# Mutating a minibinder against a copper-binding protein

The target was a copper-binding protein from Pseudomonadota.

Target sequence: MKTTGLALALALACASAYGAGDLTRQEPTRVTMVLGNAKGEHRFSPDSLTLETGKLYVLRLENPSANEYYFGSQGLADAVYSRKVVVLGPDAKAVAEVYGPVRRVELKPGSVVEWWFLPVRTGRFEDVMSTRTHTEAGMRATIDVK

Starting binder: MSEKLKKVGEKLAEKFKNKKGFKQLLFLDEDPIVVFVKYEDNGEEYYYLFLVPLDVAEELNAEELTEKIGNAIEFYISAKGKINRVFAEIR

A model of the two together, with the target as the first chain:
Amino acid sequence: MKTTGLALALALACASAYGAGDLTRQEPTRVTMVLGNAKGEHRFSPDSLTLETGKLYVLRLENPSANEYYFGSQGLADAVYSRKVVVLGPDAKAVAEVYGPVRRVELKPGSVVEWWFLPVRTGRFEDVMSTRTHTEAGMRATIDVK
Amino acid sequence: MSEKLKKVGEKLAEKFKNKKGFKQLLFLDEDPIVVFVKYEDNGEEYYYLFLVPLDVAEELNAEELTEKIGNAIEFYISAKGKINRVFAEIR
């Protein structure tokens, strides 16, 4: 399923000649965070991200490990407009899209999820977490929105 | 509908492009339609998010929809200064 051409045309028409920032649909900025690793270490990689208000992001969450992990941040979830979560299946094809507020997602071994969101206020979010046990093992991250 | 929403986005952009303090307007032609405004006054930033359900947008012509969204934006960026953040559905 691809719905692309209309949104691109609007983005081009609205972006021209404006001094107040981007008035059109932006191409999303893609960032990746990997949960765990093949060695079984409990880590977010990278463990630090800096984002900007008013930019559309696709946060690609990958779990290449044999463990189950969560990704969540109450602080970040409350600071963004969540467009959707896309669950990717084998061959990187979308198998589901979830609309509405997102507090966290669970990633099974080998899974990949995309979280599409727009930050709408600033903040430093240090509550990025999988589980408390994983945090105690060093799995911590900080996401700054400016 | 897509031609209408393009016109609405263009009219909103023109209406606000030279407004003092206006830093950003983002218009996403989706369901719901997303309008994000970043506004600055006296060194303080204000963030306004408006959602317009597509079925509401379909019932209005371009001029009516532009006016409805624009009025919501004007209300929150007015000199009241007491509301820094809004997530609102426009009906």

All structures and binding effects described here came from computation, not measurement.

## Candidate 1: N18D/D41V

N18D/D41V did not move predicted binding. Neither binder position, 18 in a loop or 41 in strand 2, touched the target steadily before or after. The binder's Arg85 lost its contact with the like-charged target Arg121, to no net benefit. The starting design remained the template, the best design so far.

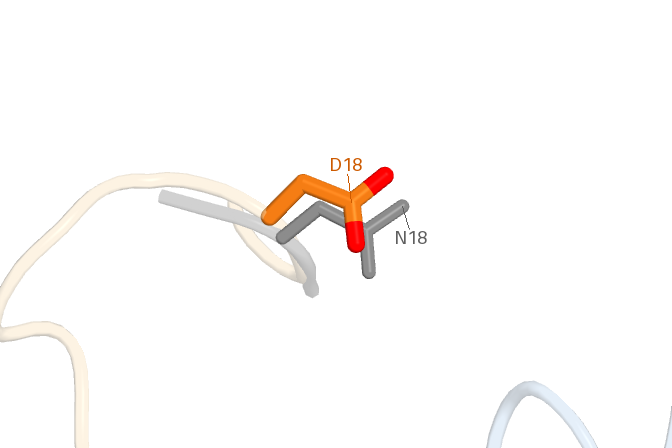
N18D with no target residue in range, in the close-up colours of gray for old side chains, orange for new and blue for the target. Throughout, dashed lines are the polar contacts of just the one model drawn; the text counts only contacts that most of the models share.

## Candidate 2: E14Q

Carrying E14Q, the binder was predicted to bind much like the template, which was kept. The pose shifted, but neither glutamate nor glutamine at this helix 1 position made lasting target contact.

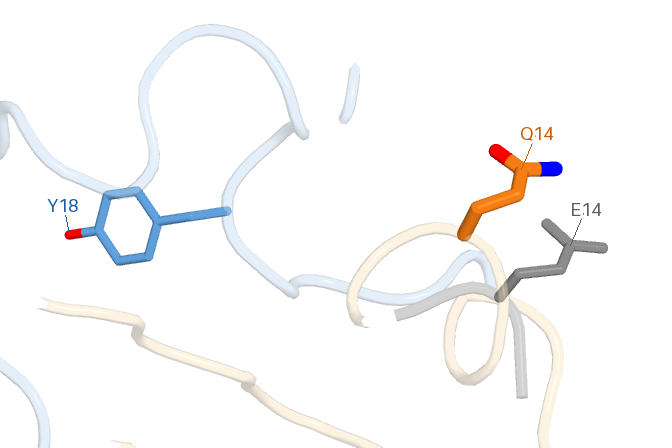
E14Q with target Tyr18.

## Candidate 3: E45Q/Y47N

Introduced into strand 3, E45Q/Y47N was a predicted improvement and became the template. The binder's Tyr47 had rested against target Thr53, Val120 and Arg121. The smaller Asn47 still touched Val120 and hydrogen-bonded to its backbone and to Thr53, which Gln45 now grazed.

In the shifted pose, binder Phe36 and Lys38 settled against Thr53 and Leu49 against Val120, while binder Arg85 left Arg121. A closer fit may explain the gain, though neither mutation was tested alone.

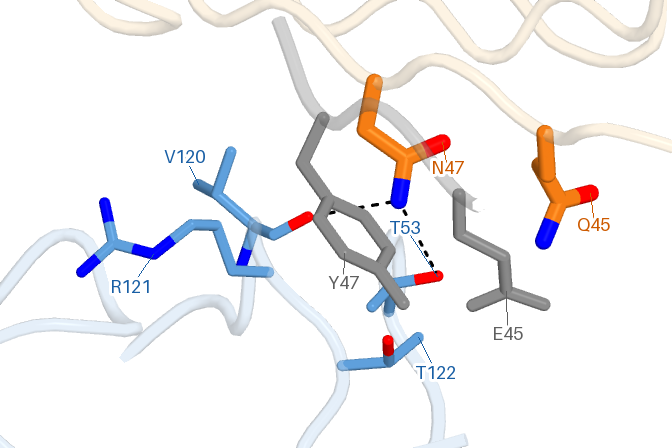
E45Q/Y47N with target Thr53, Val120, Arg121 and Thr122.

## Candidate 4: L5N/K38L

L5N/K38L sharply lowered predicted affinity and left no reliable pose. The binder's Leu5, in helix 1, had no stable target contact, but its Lys38, in strand 2, had hydrogen-bonded to target Thr53, backbone included. A leucine side chain cannot form such bonds, though L5N may also have contributed.

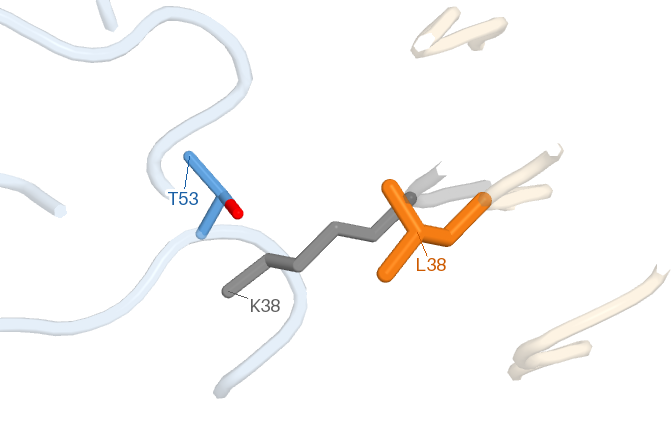
K38L with target Thr53.

## Candidate 5: K38N

With K38N, predicted binding went down. The pose moved, and the binder's Asn38 kept none of lysine's contacts with target Thr53. Asparagine can donate hydrogen bonds but was probably too short to reach.

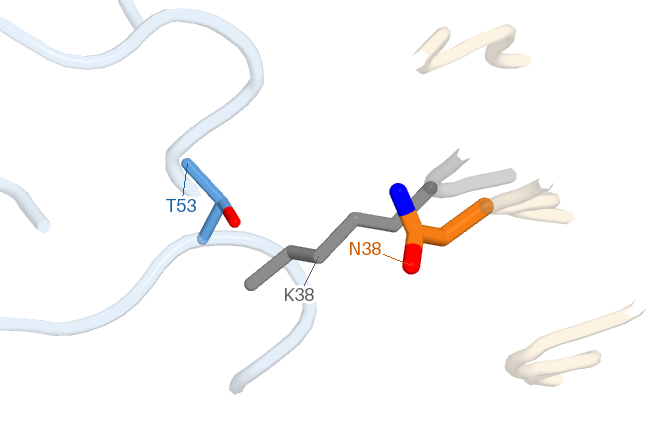
K38N with target Thr53.

## Candidate 6: L5A/N47L

L5A/N47L left predicted binding about level, so the template stayed. The binder's Leu47 traded asparagine's hydrogen bonds for packing against target Thr53, Val120 and Arg121, while position 5 remained out of contact. As the pose shifted, binder Leu28 gained target Leu56, but binder Leu26 and Phe87 lost target Gln26 and Val80, respectively.

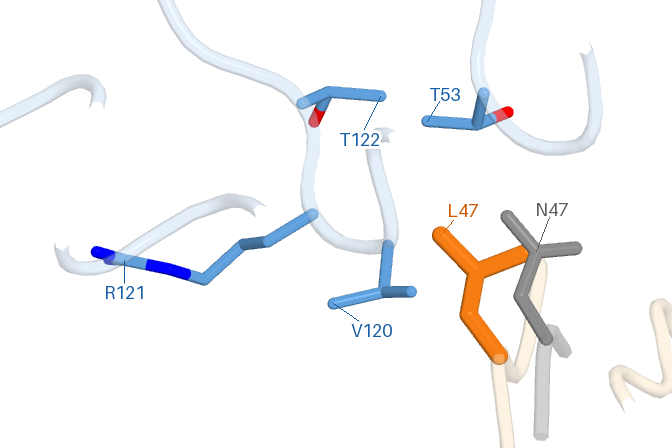
N47L with target Thr53, Val120, Arg121 and Thr122.

## Candidate 7: F27L/K38E

Carrying F27L/K38E, the binder was predicted to be far weaker than the template. Its Phe27, in strand 1, had brushed target Leu8 and Thr24, whereas Leu27 held no contact. Glu38 kept one hydrogen bond to target Thr53 but lost the one to its backbone, as expected of a carboxylate facing a carbonyl. In the altered pose, binder Gln24 and Asn47 also lost their bonds to target Gly54 and Thr53, respectively. Either mutation could have contributed.

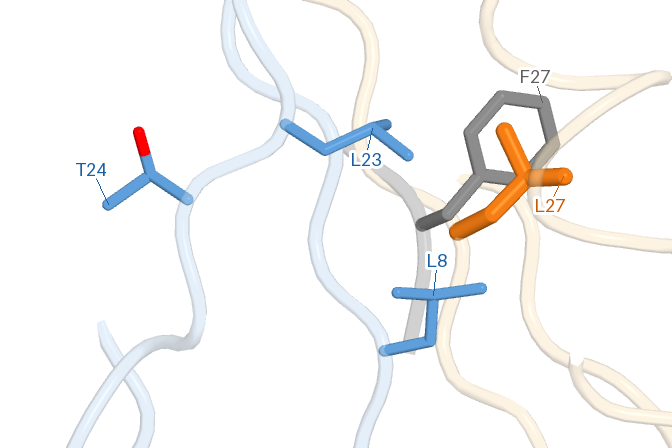
F27L with target Leu8, Leu23 and Thr24.

## Candidate 8: F36D/N47A

F36D/N47A was a major predicted setback, with no trustworthy pose. The binder's Phe36, in strand 2, had covered target Thr53, Gly54, Leu118 and Val120. Aspartate brought charge to this largely nonpolar patch, and alanine removed Asn47's hydrogen-bonding group. Both plausibly hurt.

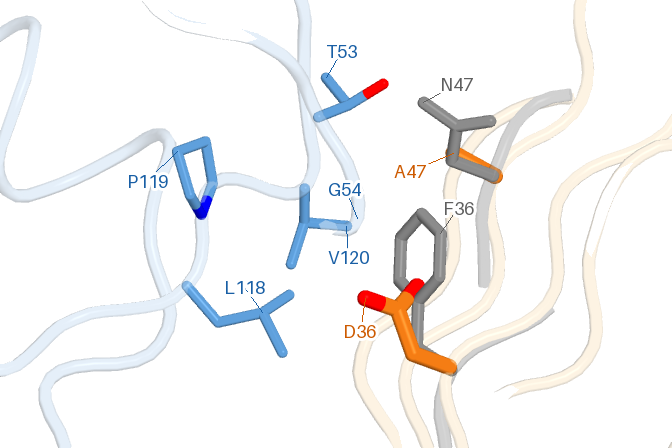
F36D/N47A laid onto the template's pose, with target Thr53, Gly54, Leu118, Pro119 and Val120.

## Candidate 9: N47L

On its own, N47L lowered predicted affinity. The binder's Leu47 again lay against target Thr53, Val120 and Arg121, and the shifted pose again parted binder Phe87 from target Val80. Packing apparently did not make up for asparagine's hydrogen bonds, although the contacts do not establish why the version with L5A fared better.

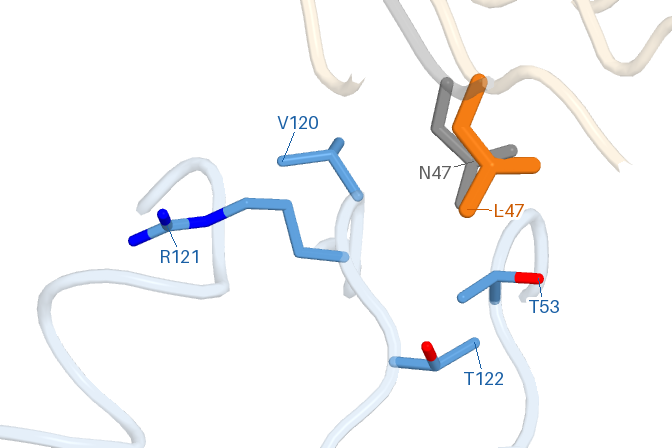
N47L with target Thr53, Val120, Arg121 and Thr122.

## Candidate 10: D41V

With D41V, predicted binding went up, and this candidate became the template. Neither side chain touched the target steadily, so contacts do not explain the gain. Valine suits strands better than aspartate and may have steadied the binder, though it had brought no gain alongside N18D in the starting design.

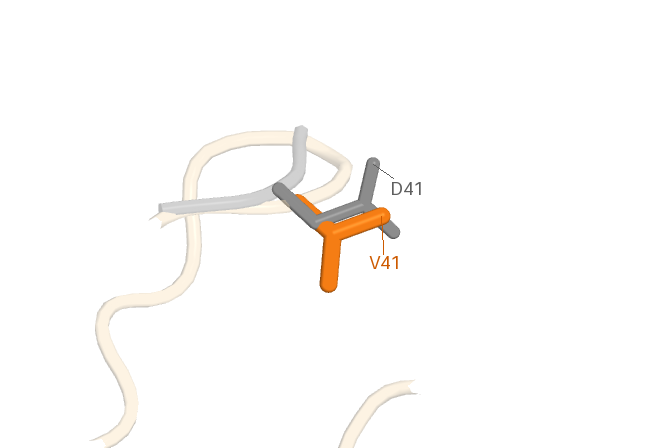
D41V, with the old binder laid onto the new pose and no target residue in range.

## Candidate 11: K6Y/L28V

K6Y/L28V impaired predicted binding. In helix 1, the binder's Tyr6 lost the faint contact lysine had made with target Leu8. In strand 1, Val28 lay against target Leu56, as leucine had. The pose shifted and binder Met1 met target Thr24, but these small differences offer no clear explanation.

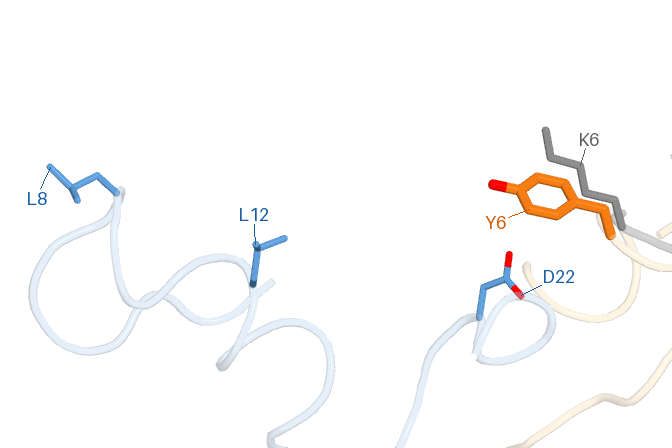
K6Y with target Leu8, Leu12 and Asp22.

## Candidate 12: Q24M

Carrying Q24M, the binder was expected to bind much more weakly. Its Gln24, in strand 1, had touched target Gly54 and hydrogen-bonded to its backbone. Methionine, similar in length but lacking the amide, did neither. Binder Leu25 moved against Gly54 instead, apparently a poor substitute for the polar anchor.

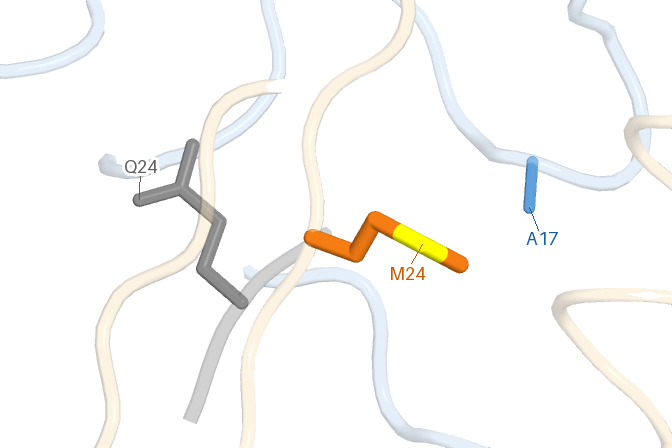
Q24M, with the old binder laid onto the new pose and target Ala17 drawn.

## Candidate 13: E30R/L49T

E30R/L49T was a severe setback for predicted binding and yielded no dependable pose. The binder's Glu30, in a loop, had formed a salt bridge with target Arg83, which an arginine would repel. Its Leu49, in strand 3, had packed against target Tyr81 and Val120, and threonine offers less nonpolar surface. The two effects could not be separated.

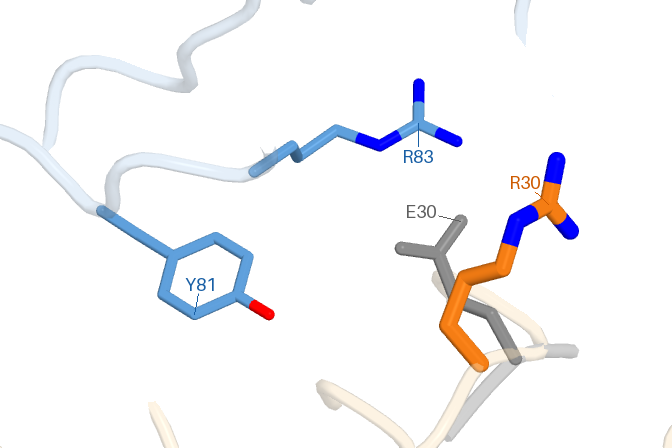
E30R laid onto the template's pose, with target Tyr81 and Arg83.

## Candidate 14: F27D

F27D greatly reduced predicted affinity. The binder's Phe27 had only skimmed target Leu23 and Thr24, whereas Asp27 touched target Arg25 and formed a salt bridge with Arg83. However, the pose changed, and binder Gln24 and Lys38 lost their bonds to the backbones of target Gly54 and Thr53. The new ion pair seems to have cost more than it gave.

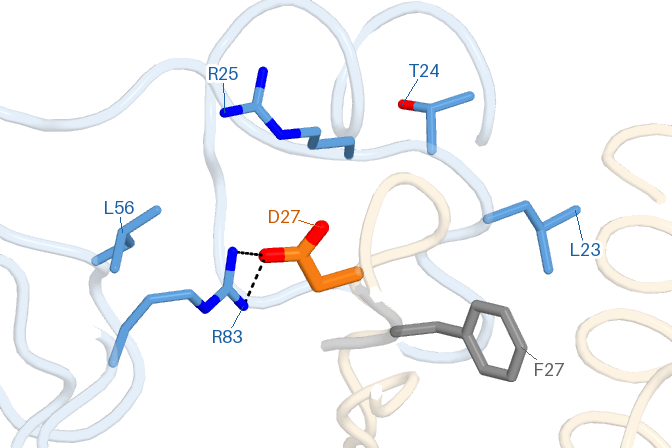
F27D with target Leu23, Thr24, Arg25, Leu56 and Arg83.

## Candidate 15: N18D

With N18D alone, predicted binding stayed put, and so did the template. This binder loop position again made no steady target contact, so the added charge probably had little to act on.

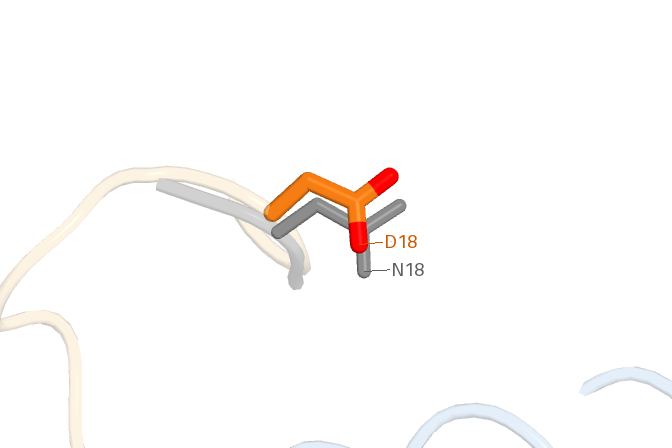
N18D, with the old binder laid onto the new pose and no target residue in range.

## Candidate 16: L25N

L25N badly impaired predicted binding. Both the old and new binder residues, in strand 1, only grazed the target around Asp22 and Leu23. Yet the pose shifted: binder Phe27 reached target Gln26 and Leu118, and binder Val86 reached target Ala79, while binder Gln24 and Lys38 lost their hydrogen bonds to Gly54 and Thr53. Leucine may have helped hold the strand in position.

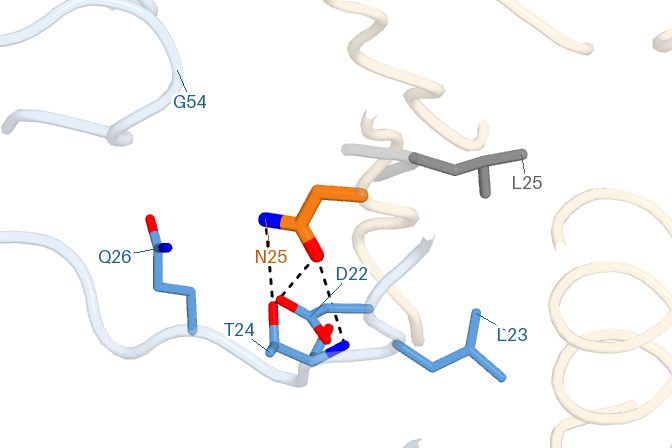
L25N with target Asp22, Leu23, Thr24, Gln26 and Gly54.

## Candidate 17: Y39F/R85Y

Carrying Y39F/R85Y, the binder was predicted to be stronger, and it became the template. Position 39, in strand 2, stayed out of contact. In strand 4, Arg85 had no steady partner, but Tyr85 lay against target Val120 and Arg121 and hydrogen-bonded to Thr122. An uncharged ring with a hydroxyl plausibly suited this mixed surface, although R85Y was not tested alone.

In the new pose, binder Gln45 replaced Asn47 as a hydrogen-bond partner of target Thr53, and binder Val86 left Val120 and Arg121.

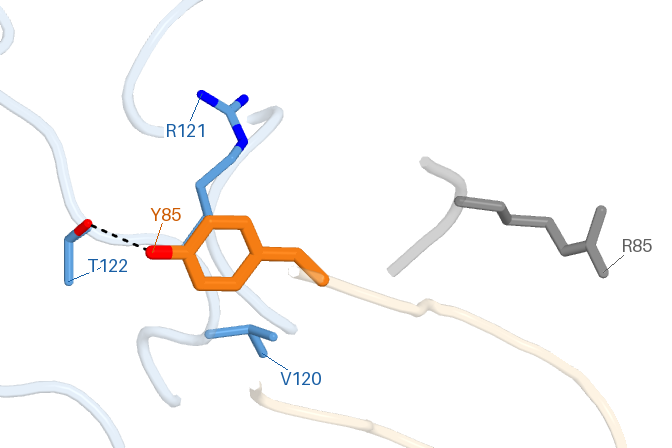
R85Y, with the old binder laid onto the new pose and target Val120, Arg121 and Thr122 drawn.

## Candidate 18: L26D/F36Q

L26D/F36Q was a large predicted setback, and no convincing pose emerged. The binder's Leu26, in strand 1, had lain against target Gly21, Leu23 and Gly54, and its Phe36 against Thr53, Gly54, Leu118 and Val120. Making both polar probably dismantled the hydrophobic packing around Gly54.

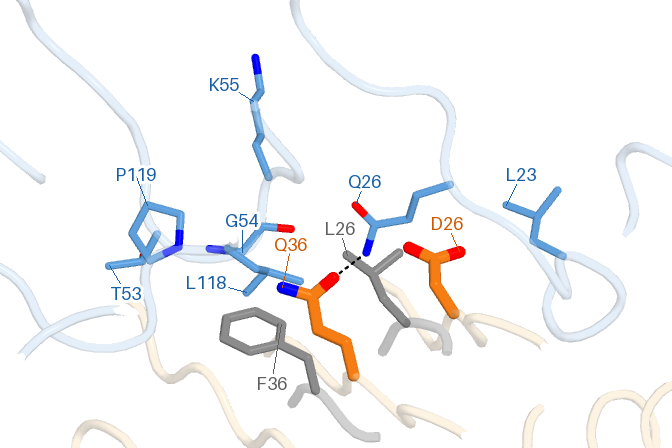
L26D/F36Q with target Leu23, Gln26, Thr53, Gly54, Lys55, Leu118 and Pro119.

## The final design

Candidate 17 was the best overall. It carried Y39F/D41V/E45Q/Y47N/R85Y and was predicted to bind far better than the starting design, with a confidently modelled interface.

Final binder: MSEKLKKVGEKLAEKFKNKKGFKQLLFLDEDPIVVFVKFEVNGEQYNYLFLVPLDVAEELNAEELTEKIGNAIEFYISAKGKINYVFAEIR

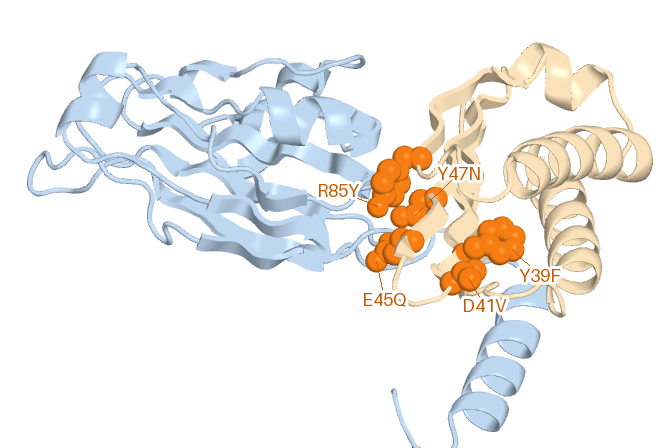
The final complex, with the target pale blue, the binder pale orange and mutated side chains as orange spheres.

## What the target wants

The predictions favored hydrophobic binder side chains over the target's nonpolar surface: Leu26 on Leu23 and Gly54, Phe36 on Leu118 and Val120, Val34, Leu49 and Leu51 on Tyr81, and Phe87 on Val80. Of these, positions 26, 36 and 49 were mutated, always to polar residues in paired changes, and always with large predicted losses.

Around that core, they favored polar side chains able to reach the target's backbone: binder Gln24 to Gly54, Lys38 to Thr53 and Asn47 to Val120. The best design also set Gln45 against target Thr53, the acidic Glu30 against Arg83 and the aromatic Tyr85 beside Arg121.

The predictions argued against shortening Lys38, removing the amide of Gln24, or making Leu25 or Phe27 polar. Those last two binder residues touched lightly in earlier models, but their backbones hydrogen-bonded to the target's Gly21–Leu23 stretch in the final one. New contacts did not pay when the binder lost its hold on the backbone of target Thr53 and Gly54.